# Mutating a nanobody against a Bradyrhizobium DUF2934 protein

The target, a DUF2934 domain-containing protein from Bradyrhizobium: MQSAFIDHLSGLRRLEHQLRLARRAAALITDQATAKRLEEFAGEISLRVCRLKLESLEHETRRRAYELWERAARPHGRDAEFWLRAEREVVDQAKLGSCGG

The starting nanobody, numbered sequentially rather than by an antibody scheme: QVQLQESGGGLVQAGGSLRLSCAASGGTSSIKSMAWFRQAPGKAREFAAGIRLRPGLTDYEDSVKGRFTISRDNAKNTMYLQMNSLKPEDTAVYYCAASKVGLFGFAFLQLLIDYWGKGTQVTVSS

Predicted structure:
Amino acid sequence: MQSAFIDHLSGLRRLEHQLRLARRAAALITDQATAKRLEEFAGEISLRVCRLKLESLEHETRRRAYELWERAARPHGRDAEFWLRAEREVVDQAKLGSCGG
Amino acid sequence: QVQLQESGGGLVQAGGSLRLSCAASGGTSSIKSMAWFRQAPGKAREFAAGIRLRPGLTDYEDSVKGRFTISRDNAKNTMYLQMNSLKPEDTAVYYCAASKVGLFGFAFLQLLIDYWGKGTQVTVSS
């Protein structure tokens, strides 16, 4: 595993911690305007978390697509099929939940 | 700053063809994927076709498969969308999009878009 990839995952964990803190703070605030601002901030962090999770999966997707292609006896002209299968597989395993939205 | 400029939109009769172009300029070396999205009147913007630049892999939304072809000219930093057998339901504003991430798949490509064009209108009359 490359050092830059490991550093990327560290940054992701820090943002996930910030997200949990922002959500907890929003749940404790009774002033509606302040709570709304915290929820918007948490939404922004959530999108950044989702993006970093997807970025971290590019490496794993490429590796997995190659494995699937090799197991299928290296067929010609099916690169997109294997990439998309690998993407679905890796994304499902990453438990990205609400990142679609 | 990456800038995307679409061209080639217009009015065409059903069954006809159009070719859209998207010229990319600025710091384009960071772009790993590009796509066309479209927004029909009163609807959300939707993925239509995408291309990953290295390797040049393509994918399409189901309703355009076999009719639309996405391609790229690396030397000109220009992406194309060839649209054949056009139908009235293809009427939409078509947006060029670019991402610094090489993933593409319908559910996540829009989340990964870093740069949008201004859009070009395509109108297909019956």
């Amino acid at each position: 595993m490359q050092s830059a990839f490991i550093d990327h995952l560290s940054g992701l964990r820090r943002l996930e911690h910030q997200l949990r803190l922002a959500r907890r703070a929003a749940a404790l605030i009774t002033d509606q305007a302040t709570a709304k601002r915290l929820e918007e901030f948490a939404g922004e962090i959530s999108l950044r978390v989702c993006r970093l999770k997807l970025e971290s999966l590019e490496h794993e997707t490429r590796r997995r697509a190659y494995e699937l292609w090799e197991r299928a006896a290296r067929p010609h002209g099916r690169d997109a099929e294997f990439w998309l299968r690998a993407e679905r597989e890796v994304v499902d395993q990453a438990k990205l939940g609400s990142c679609g939205g | 700053q990456v800038q995307l400029q679409e061209s080639g939109g217009g009015l065409v009769q059903a069954g006809g063809s159009l070719r859209l172009s998207c010229a990319a300029s600025g710091g384009t070396s960071s772009i790993k994927s590009m796509a066309w999205f479209r927004q029909a009147p009163g609807k959300a913007r939707e993925f239509a076709a995408g291309i990953r630049l290295r390797p040049g892999l393509t994918d399409y939304e189901d309703s355009v498969k076999g009719r639309f072809t996405i391609s790229r000219d690396n030397a000109k930093n220009t992406m194309y969308l060839q649209m054949n057998s056009l139908k009235p339901e293809d009427t939409a504003v078509y947006y060029c999009a670019a991402s610094k991430v090489g993933l593409f798949g319908f559910a996540f490509l829009q989340l990964l878009i870093d740069y949008w064009g201004k859009g070009t209108q395509v109108t297909v009359s019956s």

All structures and binding effects here are computed, not measured.

## L103K

Were the binder to carry L103K, how would it fare against the starting design, our first reference? Likely worse. Leu103, in CDR3, rests against the target's Glu58, Thr61 and Glu87. Those glutamates might seem to invite lysine, yet the candidate cannot be placed reliably, suggesting that leucine's nonpolar shape matters more.

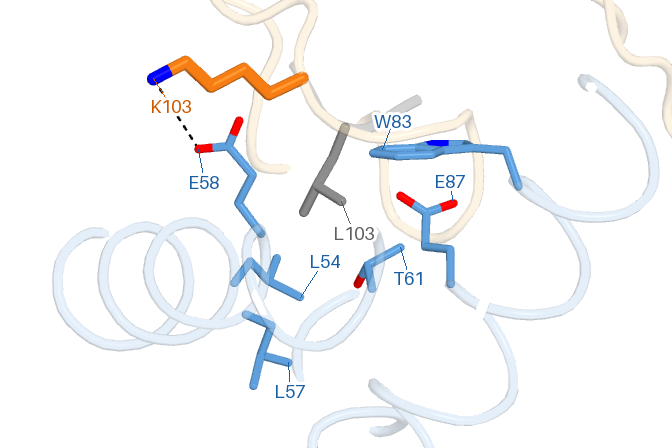
L103K near the target's Glu58, Thr61 and Glu87, with the old side chain gray, the new one orange and target residues blue. Dashes in these pictures mark polar contacts in a single prediction; the text counts only contacts that most of the models share.

## F108M and L112F

Do F108M and L112F raise predicted binding? They don't; they lower it. In CDR3, Phe108 covers the target's Leu54, Val91, Leu96 and Cys99, while Leu112 meets Leu54 and makes a backbone hydrogen bond to Arg51. Both replacements are hydrophobic but differently shaped, and either could explain why no dependable pose emerges.

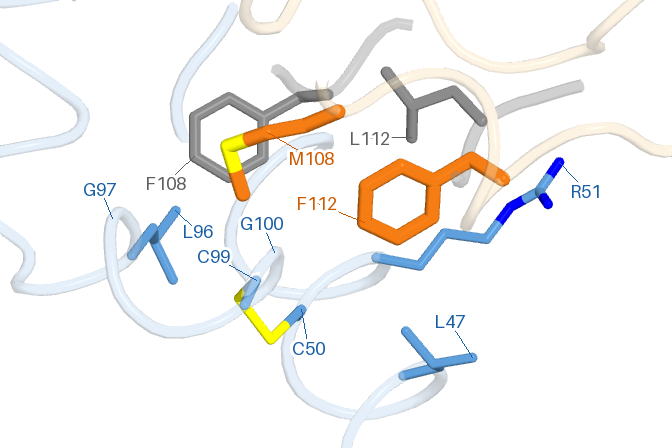
F108M and L112F near the target's Arg51, Leu96 and Cys99.

## V101I and F104V

Do V101I and F104V leave the target more firmly bound? Yes, by prediction, and this candidate becomes the reference. Val101 touches the target's Glu55; the longer isoleucine also reaches Arg51, Leu54 and Glu58. Val104 keeps the backbone hydrogen bond to the target's Glu87, which needs no aromatic ring. Neighboring contacts rearrange too, and neither mutation can take sole credit.

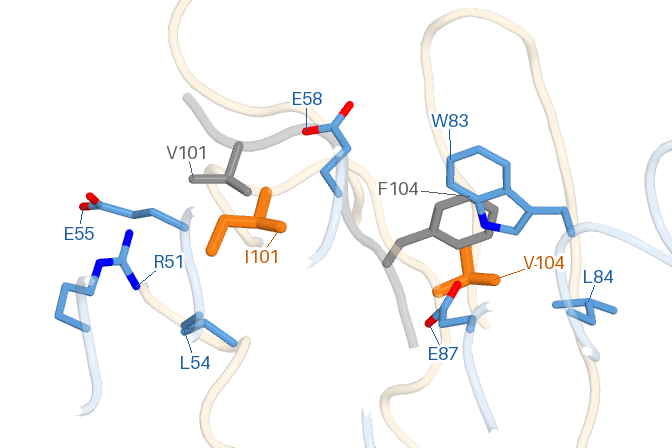
V101I and F104V near the target's Leu54, Glu55, Glu58 and Glu87.

## V104P

Would a V104P variant outcompete the reference? Plausibly it would lose, and badly. Val104 bonds through its backbone to the target's Glu87. Proline lacks an amide hydrogen and constrains the loop, which may be why the complex can no longer be modelled with confidence.

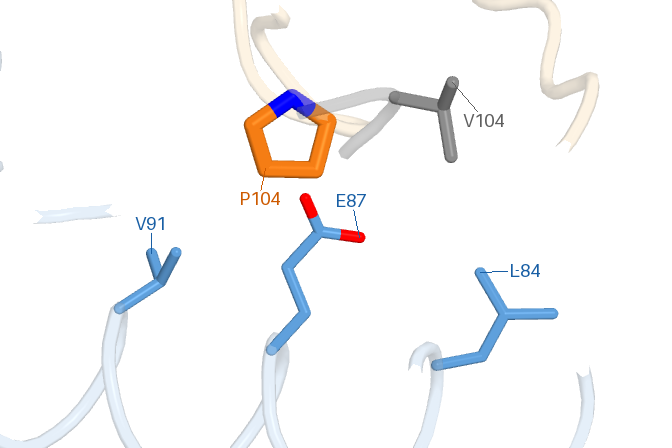
V104P near the target's Leu84, Glu87 and Val91.

## I101T and L103D

How would a binder carrying I101T and L103D fare? Likely far worse, with no trustworthy pose. Ile101 lies along the target's helix from Arg51 to Glu58, and Leu103 meets its Leu57, Glu58, Thr61, Trp83 and Glu87. Both mutations remove nonpolar surface, and aspartate would probably be repelled by the glutamates.

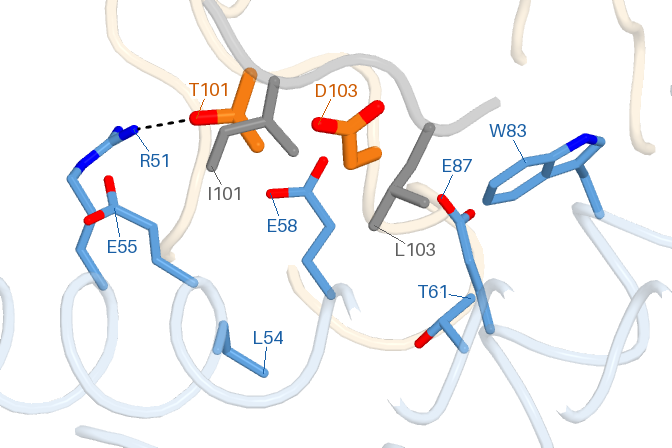
I101T and L103D near the target's Leu54, Glu58 and Glu87.

## I101S and L112F

Can you say whether I101S with L112F raises binding? It is predicted to lower it sharply, leaving the binder's placement uncertain. Ile101 and Leu112 both touch the target's Leu54. Serine may be too small and polar, or phenylalanine too bulky; the pairing cannot tell us which.

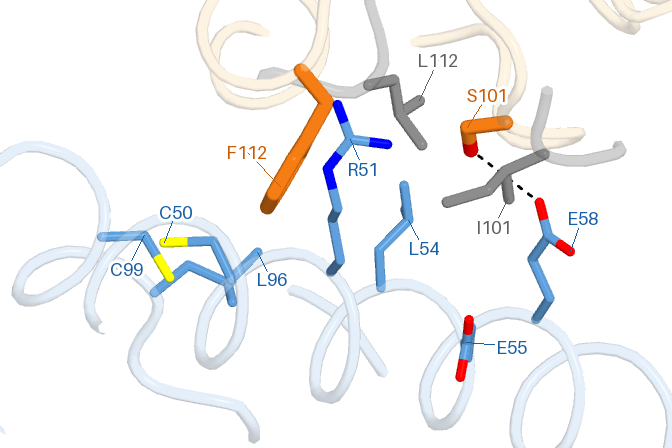
I101S and L112F near the target's Arg51, Leu54 and Glu55.

## L111R

What is your view: does L111R hold the target more firmly? Yes, in the model, so it joins the reference. Leu111 touches the target's Leu54 and Cys99, whereas arginine hydrogen-bonds to the backbone of Ser98 in the terminal loop. A long polar side chain may suit that exposed backbone. The pose also shifts, bringing the binder's Leu103 onto Leu54, so the gain may be shared.

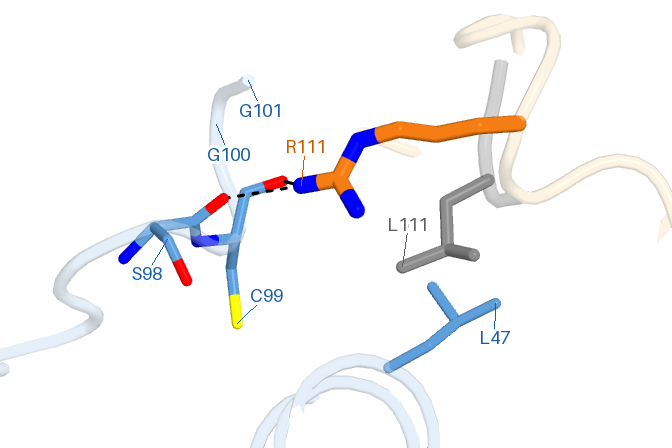
L111R near the target's Ser98 and Cys99, with the old binder laid onto the new pose.

## L103I and L112V

Would L103I with L112V outcompete this reference? It is expected to lose by a wide margin. Ile103 retains the target's Leu57, Glu58 and Glu87 but misses Leu54 and Thr61. Val112 keeps the backbone bond to the target's Arg51 but trades packing against Leu47 and Arg51 for Leu54. Branching closer to the backbone may spoil the fit at either position.

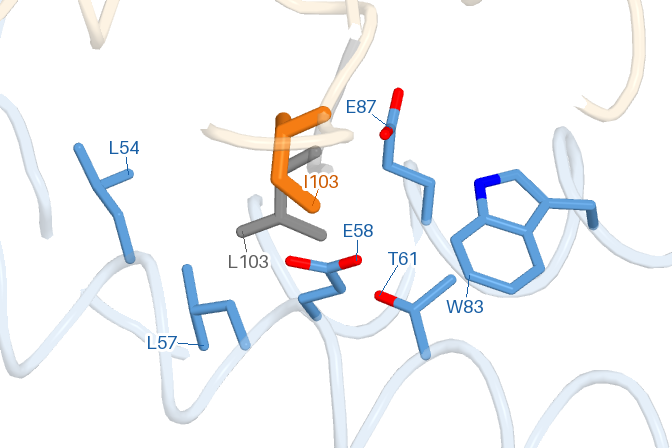
L103I near the target's Leu54, Leu57, Glu58 and Thr61.

## L109V and L112I

Were the binder to carry L109V and L112I, how would it compare? Likely worse. Binder position 109 exchanges the target's Gly100 for Leu96. Ile112 touches the target's Leu54 but gives up Leu47 and Arg51, backbone bond included. That lost bond is a plausible cause, though neither mutation is isolated.

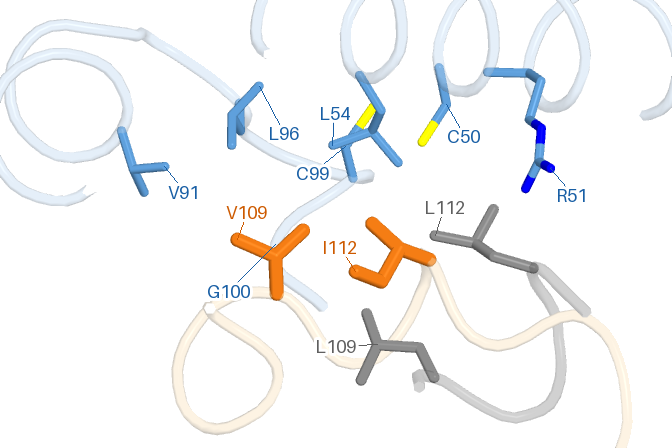
L109V and L112I near the target's Arg51, Leu54, Leu96 and Gly100.

## F106R

Does F106R raise binding? No, predicted binding falls steeply. In the reference, CDR3's Phe106 occupies a hydrophobic patch formed by the target's Leu54, Val91, Leu96 and Cys99. Arginine finds no lasting contact, probably because burying a charge there is costly, and the binder's Leu103 also loses Leu54.

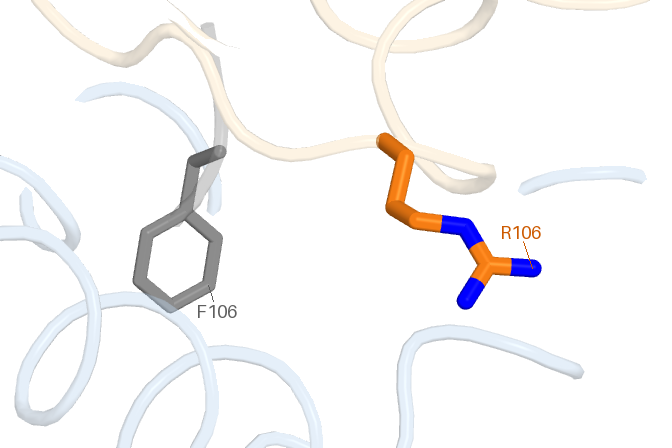
F106R, with the old binder laid onto the new pose and no target residue close enough to draw.

## R52A and P55E

Would you expect R52A and P55E to tighten the hold? No, the modelled hold is about as firm, and the reference stays. In CDR2, Arg52 touches the target's Trp83 and forms a salt bridge with Glu58, but sits near the like-charged Arg62. Alanine drops attraction and repulsion together, which may cancel. Glutamate in place of Pro55 keeps the target's Trp83 while releasing Asp79 and Ala80.

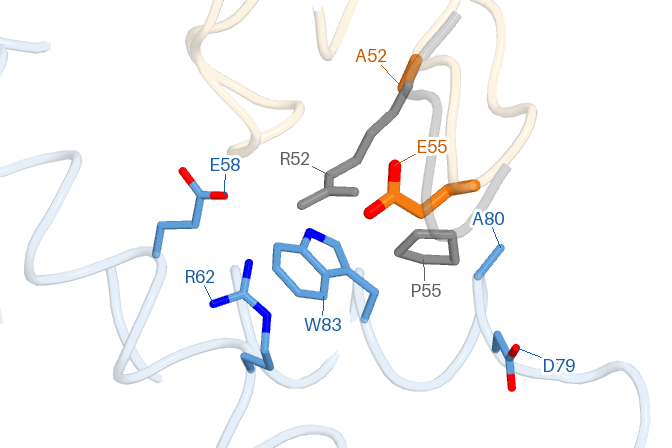
R52A and P55E near the target's Glu58, Arg62 and Trp83.

## L103Y and F106M

Would L103Y with F106M beat the reference? Plausibly it would lose heavily. Tyr103 gains a hydrogen bond to the backbone of the target's Leu54 and reaches Val91, but abandons Leu57, Glu58 and Thr61. Met106 fails to hold the patch that phenylalanine covers. The new bond apparently cannot repay the lost packing.

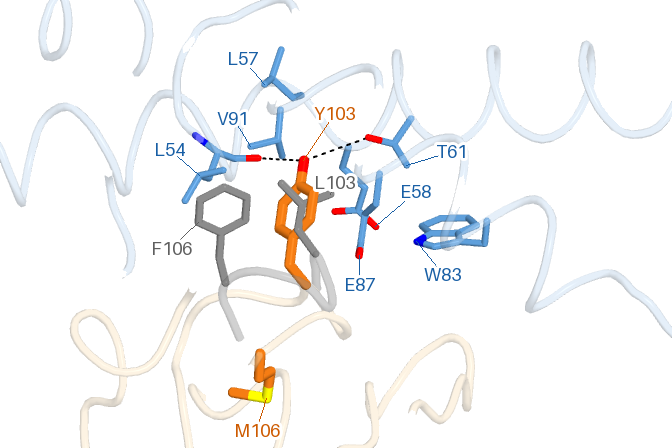
L103Y and F106M near the target's Leu54, Glu87 and Val91.

## I113Y

How would the binder fare with I113Y? Likely much worse. Ile113, in CDR3, only grazes the target's Arg51, and tyrosine makes no stable contact, so direct interactions explain little. The binder's Leu103 loses the target's Leu54 and Leu57, hinting that isoleucine supports the loop's shape.

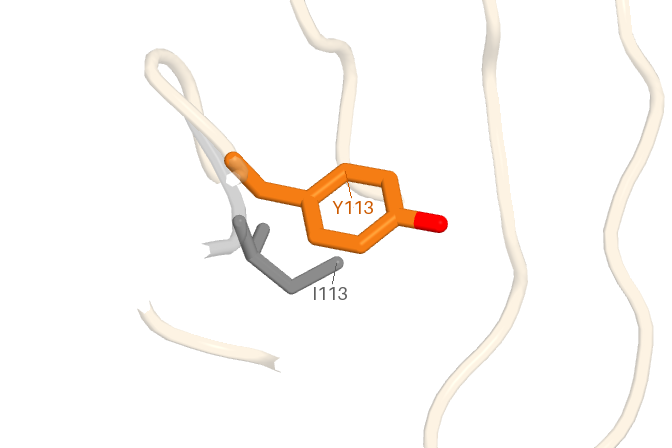
I113Y, with no target residue close enough to draw.

## P55G and R111A

Do P55G and R111A raise binding? They don't; the computed drop is large. Pro55 sits against the target's Asp79, Ala80 and Trp83, while glycine merely brushes Trp83, Leu84 and Glu87. Ala111 touches the target's Leu47 but loses arginine's bond to Ser98. A looser CDR2, the missing bond or both could be responsible.

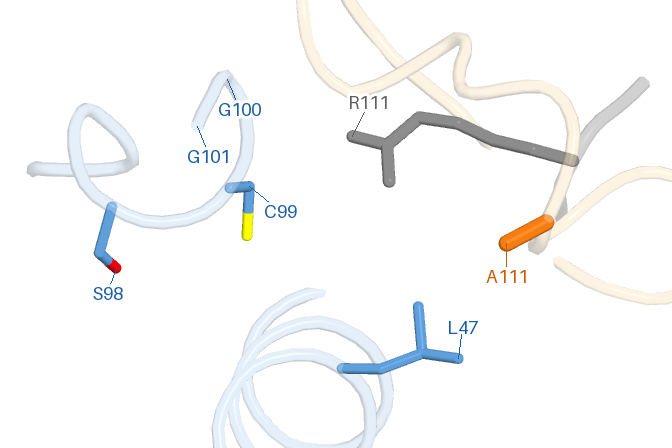
R111A near the target's Leu47, Ser98 and Cys99.

## G102D

What do you think: is the target held more firmly with G102D? No, far less firmly, according to the prediction. Gly102, in CDR3, hydrogen-bonds through its backbone to the target's Glu58. Aspartate loses that bond and only skims Glu58, Trp83 and Glu87, presumably because it adds bulk and negative charge beside acidic residues.

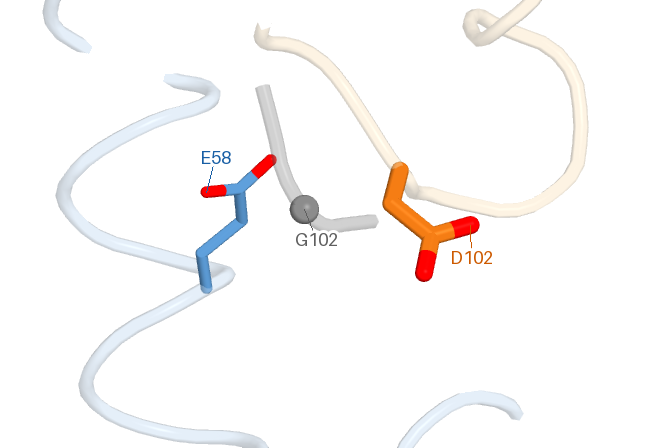
G102D beside the target's Glu58.

## L57I and L109R

Would L57I with L109R outcompete the reference? Yes, plausibly it would, and both are carried forward. In CDR2, Ile57 keeps leucine's contacts with the target's Ala80 and Leu84 and adds Trp83. Arg109 replaces packing against the target's Gly100 with a hydrogen bond to the backbone of Cys99. Either change, or both, could supply the gain.

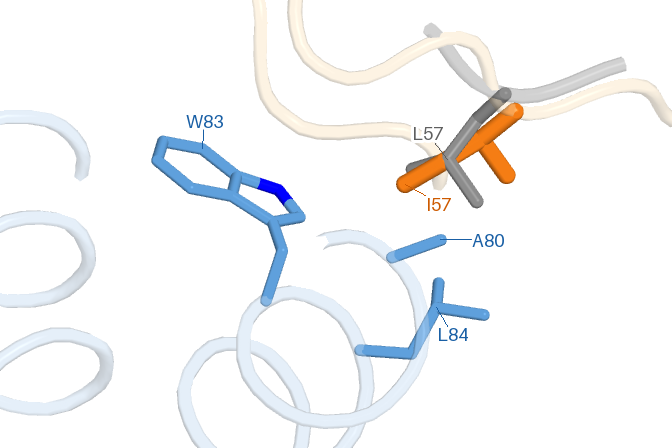
L57I near the target's Ala80, Trp83 and Leu84.

## I113K

Were the binder to carry I113K, how would it fare? Likely far worse. Lysine loses isoleucine's faint contact with the target's Arg51, and the binder's Pro55 leaves the target's Asp79 and Ala80. Since uncharged tyrosine also fares poorly here, disturbed loop support is a likelier explanation than charge alone.

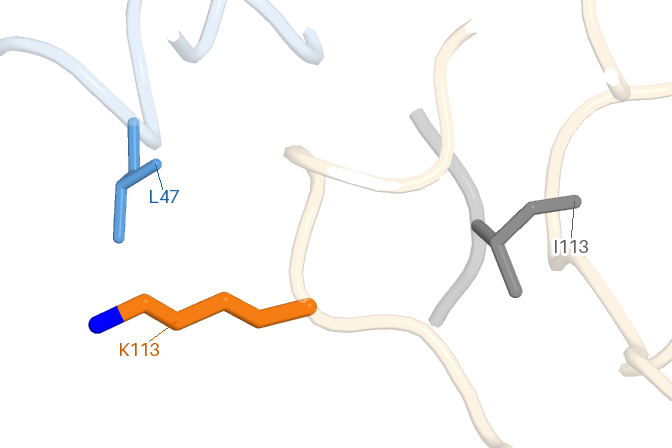
I113K near the target's Leu47, with the old binder laid onto the new pose.

## What this target wants

The best design carries L57I, V101I, F104V, L109R and L111R: QVQLQESGGGLVQAGGSLRLSCAASGGTSSIKSMAWFRQAPGKAREFAAGIRLRPGITDYEDSVKGRFTISRDNAKNTMYLQMNSLKPEDTAVYYCAASKIGLVGFAFRQRLIDYWGKGTQVTVSS

It is predicted to bind far better than the start, though its modelled interface is only moderately confident.

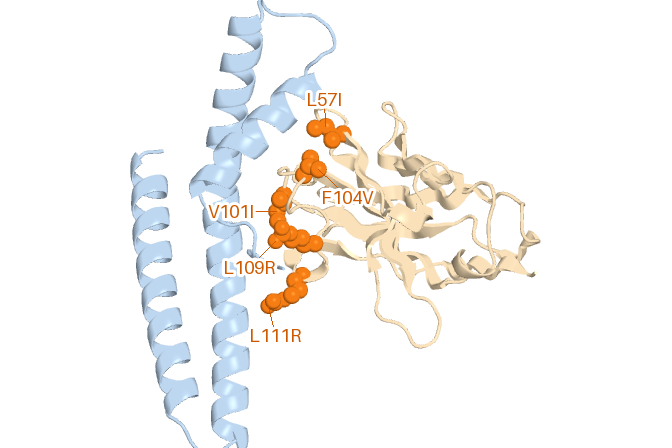
The final complex, with the target pale blue, the binder pale orange and side chains that differ from the start as orange spheres.

The predictions favor a hydrophobic CDR3 core: Leu103 between the target's helices, Phe106 on the Leu54 and Val91 patch, and Leu112 beside Leu47 and Arg51. They also favor Gly102 and a non-proline residue at binder position 104, preserving backbone bonds to the target's Glu58 and Glu87. Ile101 and Ile113 seem worth keeping, although neither is a prominent final contact.

Around that core, the favored design sets Pro55 and Ile57 against the target's Trp83 and places arginines at 109 and 111, where they can reach the terminal loop's backbone. Its Lys32 and Asp114 form salt bridges with the target's Glu58 and Arg51, though neither is tested by mutation.

The predictions argue against charge at binder positions 102, 103 and 106, and caution that even similar hydrophobic substitutes for Leu103 or Leu112 may disturb the fit.